Scientist: The target is indole-3-glycerol-phosphate synthase from Campylobacter, an enzyme of tryptophan biosynthesis, and the design is a minibinder of 78 residues.

Target sequence: MLIFGHDLIKTPSFIFTHRNFRSEKGAIFCFEYDEKQIKEAKKQGVKFAIFVKEKDEIFLSNALGAEYLIFKDENLAKFGARAAEFYLFDSKILALVKELCHLEKYYEMGVDGVILESFIHLKS

Starting binder: QVTEEELLRRYPSYRRARVKAENLRQKLAELDASGDTSPEAQEKRRDYEAKLARAEADMAEITEQAREFQLQREREHQ

Co-folded model of the target and the binder:
Amino acid sequence: MLIFGHDLIKTPSFIFTHRNFRSEKGAIFCFEYDEKQIKEAKKQGVKFAIFVKEKDEIFLSNALGAEYLIFKDENLAKFGARAAEFYLFDSKILALVKELCHLEKYYEMGVDGVILESFIHLKS
Amino acid sequence: QVTEEELLRRYPSYRRARVKAENLRQKLAELDASGDTSPEAQEKRRDYEAKLARAEADMAEITEQAREFQLQREREHQ
Repeated sequence: MLIFGHDLIKTPSFIFTHRNFRSEKGAIFCFEYDEKQIKEAKKQGVKFAIFVKEKDEIFLSNALGAEYLIFKDENLAKFGARAAEFYLFDSKILALVKELCHLEKYYEMGVDGVILESFIHLKS
Repeated sequence: QVTEEELLRRYPSYRRARVKAENLRQKLAELDASGDTSPEAQEKRRDYEAKLARAEADMAEITEQAREFQLQREREHQ
């Protein structure tokens, strides 16, 4: 299971932004599903993650090349994990968590990993 | 050390990437065996090769993240 946000585990940074994908080399740019933002991220050649709020966004975000799909809703994450397994997604399924605890629950959900909410920077 | 068995058991995205890579290798082998040199077959080959390269890159990235996690667990037992 992938883990994002542990100080002792080296991973790319995640940056939440609505506009201007200014280069932080190797960062993952996060936003809610927006086709204009996706088009711009692809044009700039940056990796991006989608905060998924509904089922159609799961399939569309994977098809449009999102590196990660991030889920606050656990039932939607379970659905996304099943879809990723069945359709062999390139996108990785992440559950958004407030704490890095009870990780066996997320393993049993079938998600690819977890991401700590506080790990995602609003570009401070 | 991170084994192939551990990656397959603990990392669903690694399992998907490996299945995808094996399927694409099979499709490429079938194209090679067909002897088809049409523009359509050449386009299929490029597409399969690109998808295979992505799947192999994903497997490598996931393996590296798994090694980092295992190293941190070992340090915590020091």

What does the site look like?

Colleague: It joins the target's largely nonpolar N-terminal stretch, including Leu2, Leu8 and Ile9, to a patch where Leu88 lies near the charged Glu67, Asp90, Lys92 and Asp112. The binder faces it mainly with helices 2 and 3. Every structure and effect here comes from computational prediction, and none is measured. Each variant is built on the running best, and its swaps carry forward only if it improves on that design.

Scientist: Binder Val19, in helix 2, rests against target Leu88. Up, down, or flat: how does Val19 to Arg affect binding?

Colleague: Flat, by prediction. Arginine also rests against Leu88, probably because the hydrocarbon part of its side chain can stand in for valine.

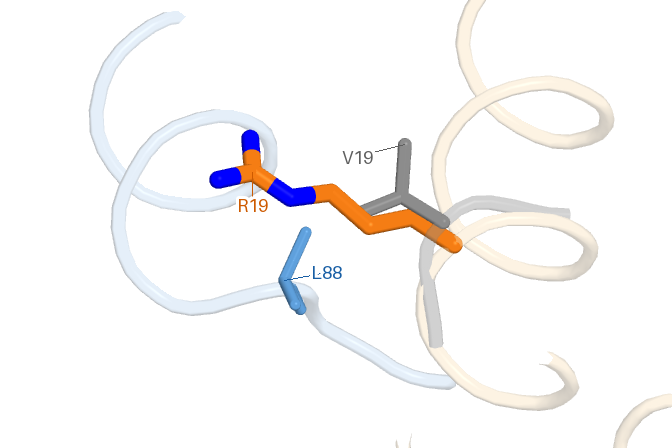
Val19 to Arg beside target Leu88, with the old side chain gray, the new one orange and target residues blue. The close-ups each come from a single predicted structure, whose polar contacts are dashed; the text follows the consensus of the predictions, so the two can differ.

Scientist: Next door, binder Lys20 touches target Leu88, hydrogen-bonds to its backbone and forms a salt bridge with Asp90. Does Lys20 to Arg give better affinity than the running best has?

Colleague: No, predicted affinity is about equal. Arginine keeps the bridge, lies against Leu88 and Asp90, and bonds to the backbone of target Phe89 instead. Either long, positive side chain seems to serve.

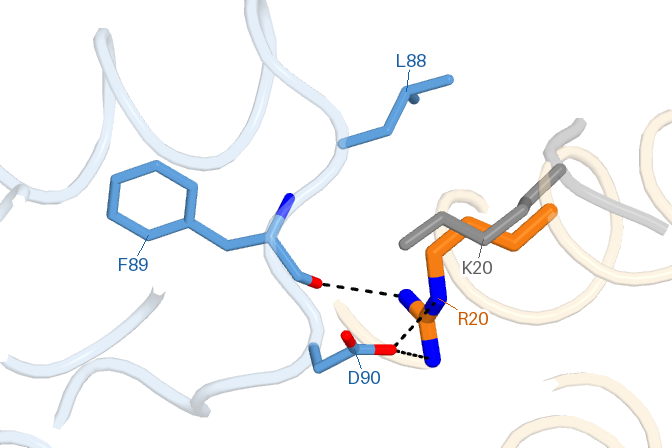
Lys20 to Arg with target Leu88, Phe89 and Asp90.

Scientist: Binder Pro12, early in helix 2, only grazes target Glu85, Gly110, Val111 and Asp112. Should I expect Pro12 to Ala to boost binding?

Colleague: No, expect a decline. Alanine brushes Asp112 alone. Such faint contacts explain little, but proline's rigid ring may help set the start of the helix.

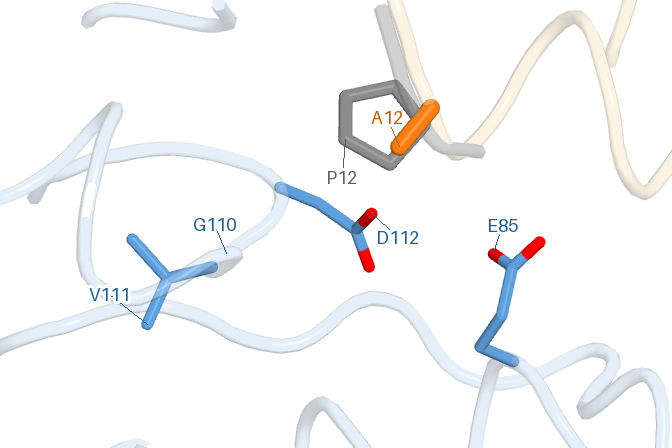
Pro12 to Ala near target Glu85, Gly110, Val111 and Asp112.

Scientist: Binder Arg16, in helix 2, touches target Ala84 and Leu88, bonds to the backbones of Phe89 and Ser91, and pairs with Asp112. Binder Asp58, in helix 3, bridges to target Lys92 but sits near the like charges of Glu67 and Asp90. Which way does binding go with Arg16 to Lys plus Asp58 to His?

Colleague: Far down, in the prediction, and the binder has no reliable placement. Lysine may be unable to reproduce arginine's spread of hydrogen bonds, while histidine removes the charge facing Lys92. Either could be responsible.

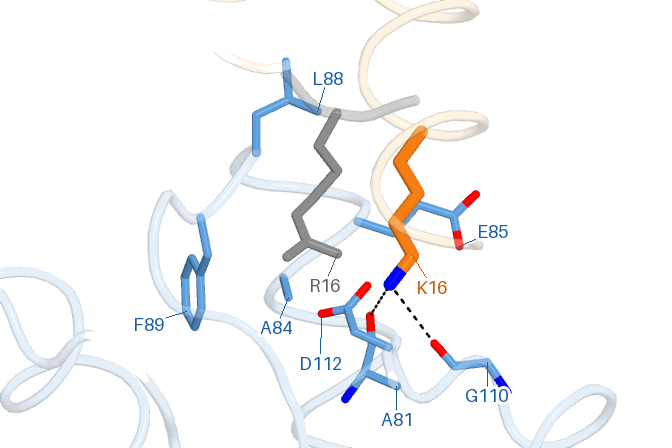
Arg16 to Lys among target residues including Ala84, Leu88, Phe89 and Asp112.

Scientist: Binder Glu61, in helix 3, also lies near the negative target Glu67. Does Glu61 to Lys improve affinity when combined with Asp58 to Ala, which replaces the partner of target Lys92?

Colleague: No, predicted affinity is far poorer. Ala58 makes no lasting contact, and Lys61 meets another positive charge, target Lys47. Binder Ser13 stops packing against Asp112, and binder Arg54 loses Glu67 and Asp90. The lost bridges and the new repulsion may both contribute.

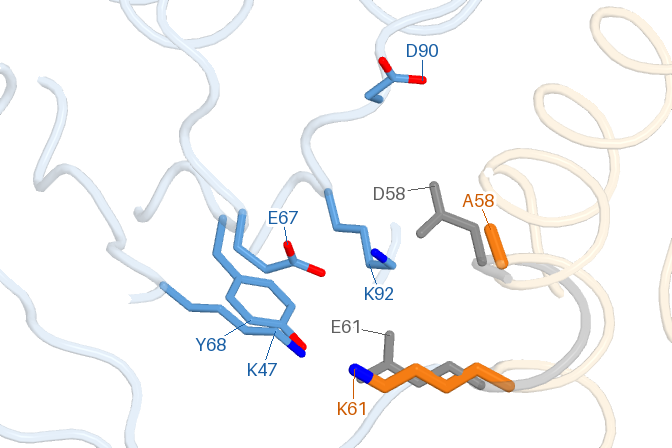
Asp58 to Ala and Glu61 to Lys with target Lys47, Glu67, Asp90 and Lys92.

Scientist: Back at binder Lys20, with its hold on target Leu88 and Asp90, should I expect a boost from Lys20 to Leu?

Colleague: No, expect weaker binding. Leucine still touches Leu88 but makes neither the salt bridge nor the hydrogen bond. New contacts from binder Ser13 to target Lys92 and binder Arg54 to the backbone of target Ala66 apparently don't compensate.

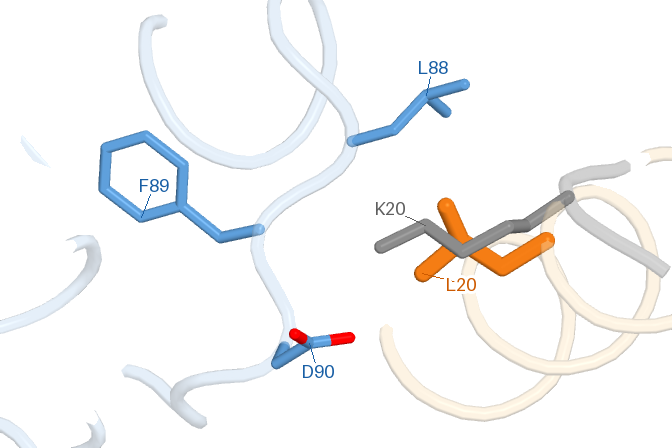
Lys20 to Leu with target Leu88, Phe89 and Asp90.

Scientist: Binder Arg15, in helix 2, has only a glancing contact with target Glu85. Up, down, or flat for Arg15 to Pro?

Colleague: Predicted binding goes sharply down, with no dependable arrangement of the complex. Proline lacks the backbone hydrogen that a helix needs, so it probably distorts the turn carrying binder Arg16.

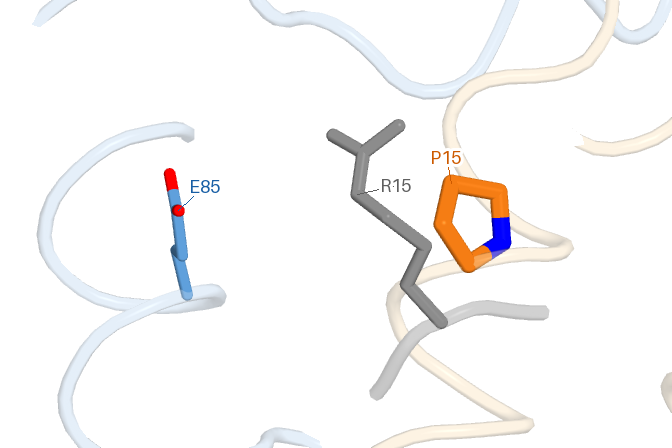
Arg15 to Pro near target Glu85.

Scientist: Take binder Arg16 and Asp58 again, the partners of target Asp112 and Lys92. Does Arg16 to Lys with Asp58 to Gly give better affinity?

Colleague: No, modelled affinity is much poorer, and the binder's position is uncertain. Both charge pairs may be disturbed, and flexible glycine could also loosen helix 3.

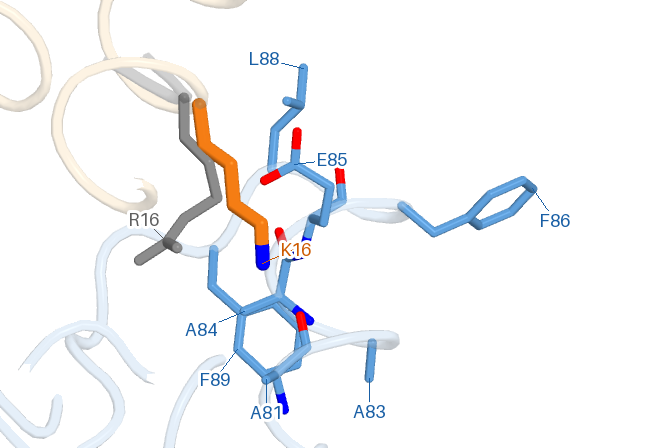
Arg16 to Lys, laid onto the earlier design's pose, near target Ala84, Glu85, Leu88 and Phe89.

Scientist: Binder Arg10, in helix 1, shares a backbone-to-backbone hydrogen bond with target Met1. Binder Ser13, in helix 2, touches target Asp112 and bonds to it through its own backbone. Should Arg10 to Tyr with Ser13 to Ala boost binding?

Colleague: Yes, a boost is predicted, and this becomes the running best. Those contacts all survive, and Tyr10 adds packing against target Tyr107. The aromatic contact may help, as may alanine's preference for helices, but the two swaps can't be separated.

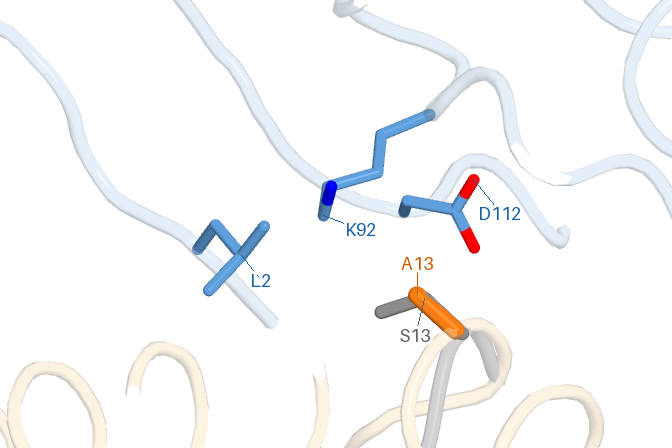
Ser13 to Ala with target Leu2, Lys92 and Asp112.

Scientist: Binder Pro12 now skims target Gly110, Val111 and Asp112, while binder Asp58 still pairs with Lys92. Where does binding go with Pro12 to Leu and Asp58 to Gln?

Colleague: A long way down, as computed, with no trustworthy structure to inspect. Losing proline's rigidity, aspartate's charge or both is a plausible cause.

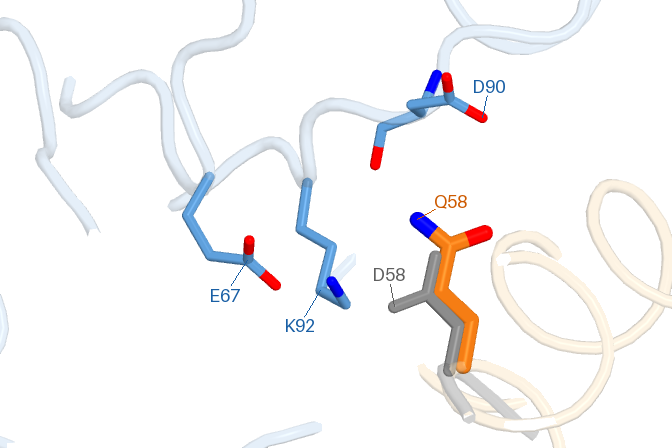
Asp58 to Gln, laid onto the earlier design's pose, with target Glu67, Asp90 and Lys92.

Scientist: In this running best, binder Lys20 bonds to the backbones of both target Leu88 and Phe89, besides touching Leu88 and bridging to Asp90. Does Lys20 to Arg improve affinity here?

Colleague: No, predicted affinity is about equal, so lysine stays. Arginine keeps the Phe89 bond and the bridge, and leans on Leu88 and Asp90. It appears to do much the same job.

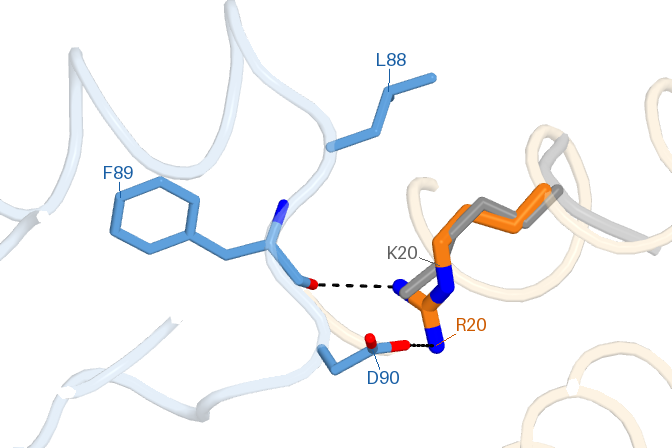
Lys20 to Arg beside target Leu88, Phe89 and Asp90.

Scientist: Binder Arg16 keeps its network around target Asp112 and now touches Glu85 too. Binder Gln65, in helix 3, lies against target Leu2. Should I expect a boost from Arg16 to Asn with Gln65 to Leu?

Colleague: No, expect a steep decline. The binder can't be placed with confidence. Short, neutral asparagine is unlikely to span arginine's partners, although a cost from Leu65 can't be excluded.

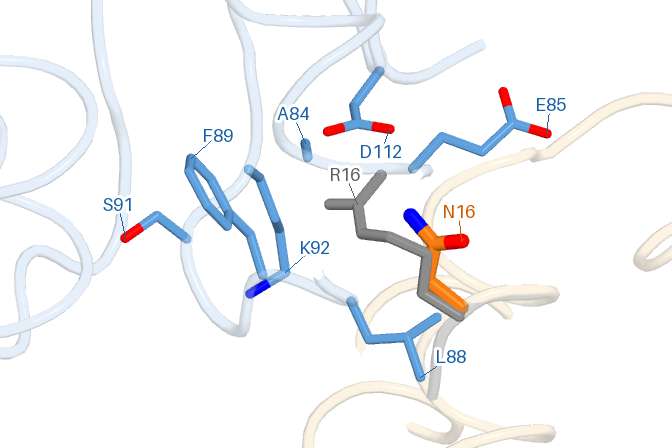
Arg16 to Asn, laid onto the earlier design's pose, near target Ala84, Leu88, Phe89, Ser91 and Asp112.

Scientist: Binder Glu68, in helix 3, hardly reaches target Leu8, Ile9 and Lys10. Up, down, or flat for Glu68 to Gln?

Colleague: Up, by prediction, so Gln68 joins the running best. It settles against Ile9 and Lys10 and hydrogen-bonds to the Lys10 backbone. A neutral amide is probably easier to bury beside isoleucine, and it can donate a hydrogen bond, which a carboxylate cannot.

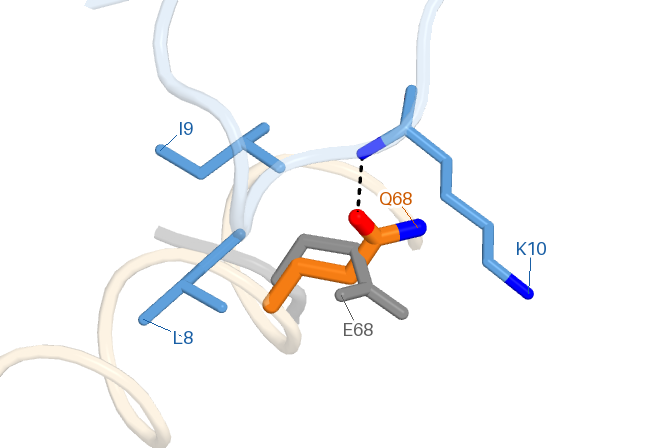
Glu68 to Gln with target Leu8, Ile9 and Lys10.

Scientist: Binder Glu61, still near target Glu67, now bridges to target Lys47, as binder Asp58 does to Lys92. Does Asp58 to Asn with Glu61 to Arg give better affinity?

Colleague: No, computed affinity is poorer. Asn58 hydrogen-bonds to Lys92 and the backbone of target Asp90. Arg61 pairs with Glu67 but sits near the positive Lys47 and Lys92. Among other shifts, binder Arg54 moves its bridge from Glu67 to Asp90, and binder Lys20 loses its Phe89 bond. On a surface of mixed charge, relieving one repulsion seems to invite another.

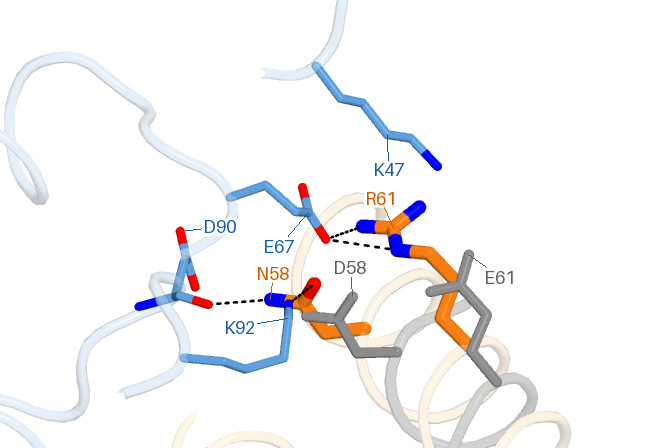
Asp58 to Asn and Glu61 to Arg with target Lys47, Glu67, Asp90 and Lys92.

Scientist: Binder Gln72, late in helix 3, touches target Leu8. Should Gln72 to Ala boost binding alongside Asp58 to Phe, opposite target Lys92?

Colleague: No, a decline is predicted. Ala72 touches Leu8 and Ile9, while Phe58 lies against target Asp90 and can't form a salt bridge. Binder Glu61 picks up Lys92, but binder Arg54 loses Glu67 and binder Lys20 loses Phe89. The disturbed polar network may outweigh the added packing, though neither swap is isolated.

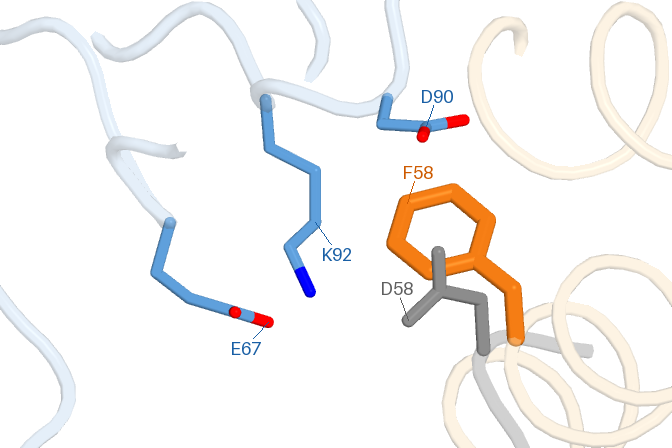
Asp58 to Phe with target Glu67, Asp90 and Lys92.

Scientist: Binder Ile62, in helix 3, currently sits against target Leu2. Does Ile62 to Tyr send binding up or down, or leave it flat?

Colleague: Far down, in the prediction. Tyrosine keeps Leu2 and both touches and hydrogen-bonds to target Lys92. However, binder Asp58 loses its Lys92 bridge, binder Gln65 its bond to the backbone of target Ile3, and binder Gln68 its packing against target Lys10. The larger ring likely gains its contacts at its neighbours' expense.

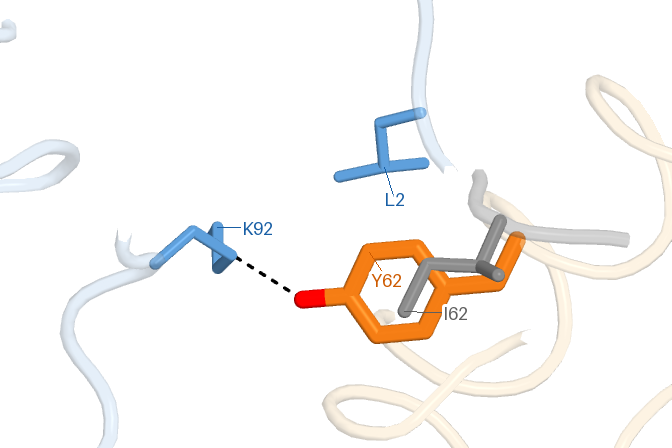
Ile62 to Tyr with target Leu2 and Lys92.

Scientist: Returning to binder Gln72 and its contact with target Leu8, does Gln72 to Leu give better affinity than the running best has?

Colleague: Yes, predicted affinity is better, and the swap is kept. Leucine reaches target His6 and Ile9 as well as Leu8. A branched, nonpolar side chain probably covers this greasy loop better than an amide does.

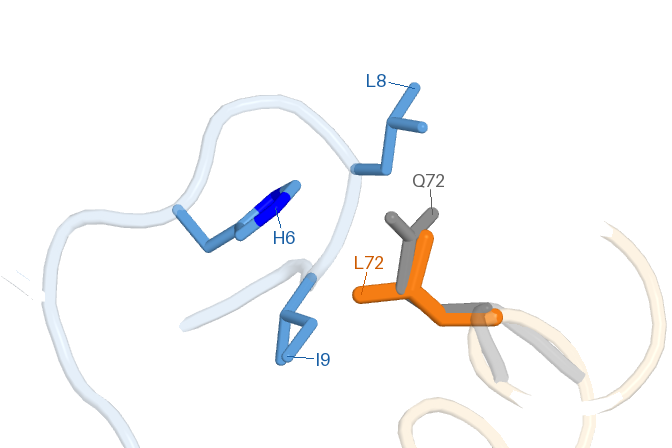
Gln72 to Leu with target His6, Leu8 and Ile9.

Scientist: Binder Val19 still rests on target Leu88. Should I expect Val19 to Arg to boost binding in this background?

Colleague: No, expect essentially no change. Arginine touches the same leucine, and its charge apparently finds no partner.

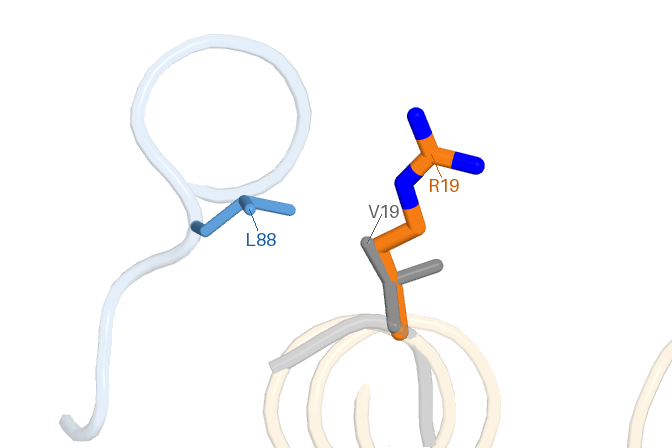
Val19 to Arg next to target Leu88.

Scientist: Binder Arg54, in helix 3, bridges to target Glu67, touches Asp90 and lies near the positive Lys92. Up, down, or flat for Arg54 to Lys?

Colleague: Flat, as modelled, so arginine stays. Lysine keeps the Glu67 bridge and remains near Lys92, without the Asp90 contact. That suggests the charge matters more than the extra packing.

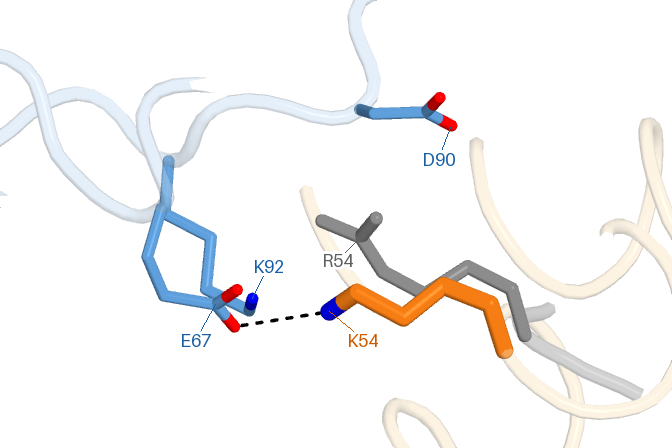
Arg54 to Lys with target Glu67, Asp90 and Lys92.

Scientist: Which design is best overall?

Colleague: The one carrying Arg10 to Tyr, Ser13 to Ala, Glu68 to Gln and Gln72 to Leu. Its predicted binding is far better than the starting design's, and its interface is modelled with confidence.

Final binder: QVTEEELLRYYPAYRRARVKAENLRQKLAELDASGDTSPEAQEKRRDYEAKLARAEADMAEITEQARQFQLLREREHQ

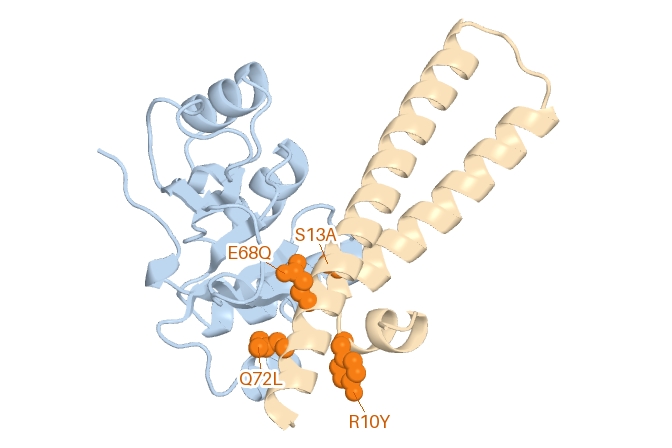
The whole final complex, with the target pale blue, the binder pale orange and side chains that differ from the start as orange spheres.

Scientist: So what does this target want from a binder?

Colleague: The predictions favor keeping the charged network. That means binder Arg16 reaching target Asp112 and the backbones of Phe89 and Ser91, and binder Asp58 facing target Lys92 despite the acids nearby. Every variant replacing either fares worse, though each includes a second swap. Binder positions 20 and 54 accept lysine or arginine, facing target Asp90 and Glu67 respectively, and position 19 covers target Leu88 with valine or arginine.

The predicted gains lie outside that network. Along the target's loop from His6 to Lys10, they favor a neutral amide at binder position 68 and leucine at 72, beside binder Phe69, which rests on target Ile3 and Ile9. Binder Tyr10 and Ala13 are favored as a pair.

The predictions argue against removing binder Pro12, putting proline inside helix 2 at position 15, trading the charge at 20 for leucine, or placing a bulky tyrosine at 62. A new contact appears to be a poor bargain here when it displaces existing salt bridges.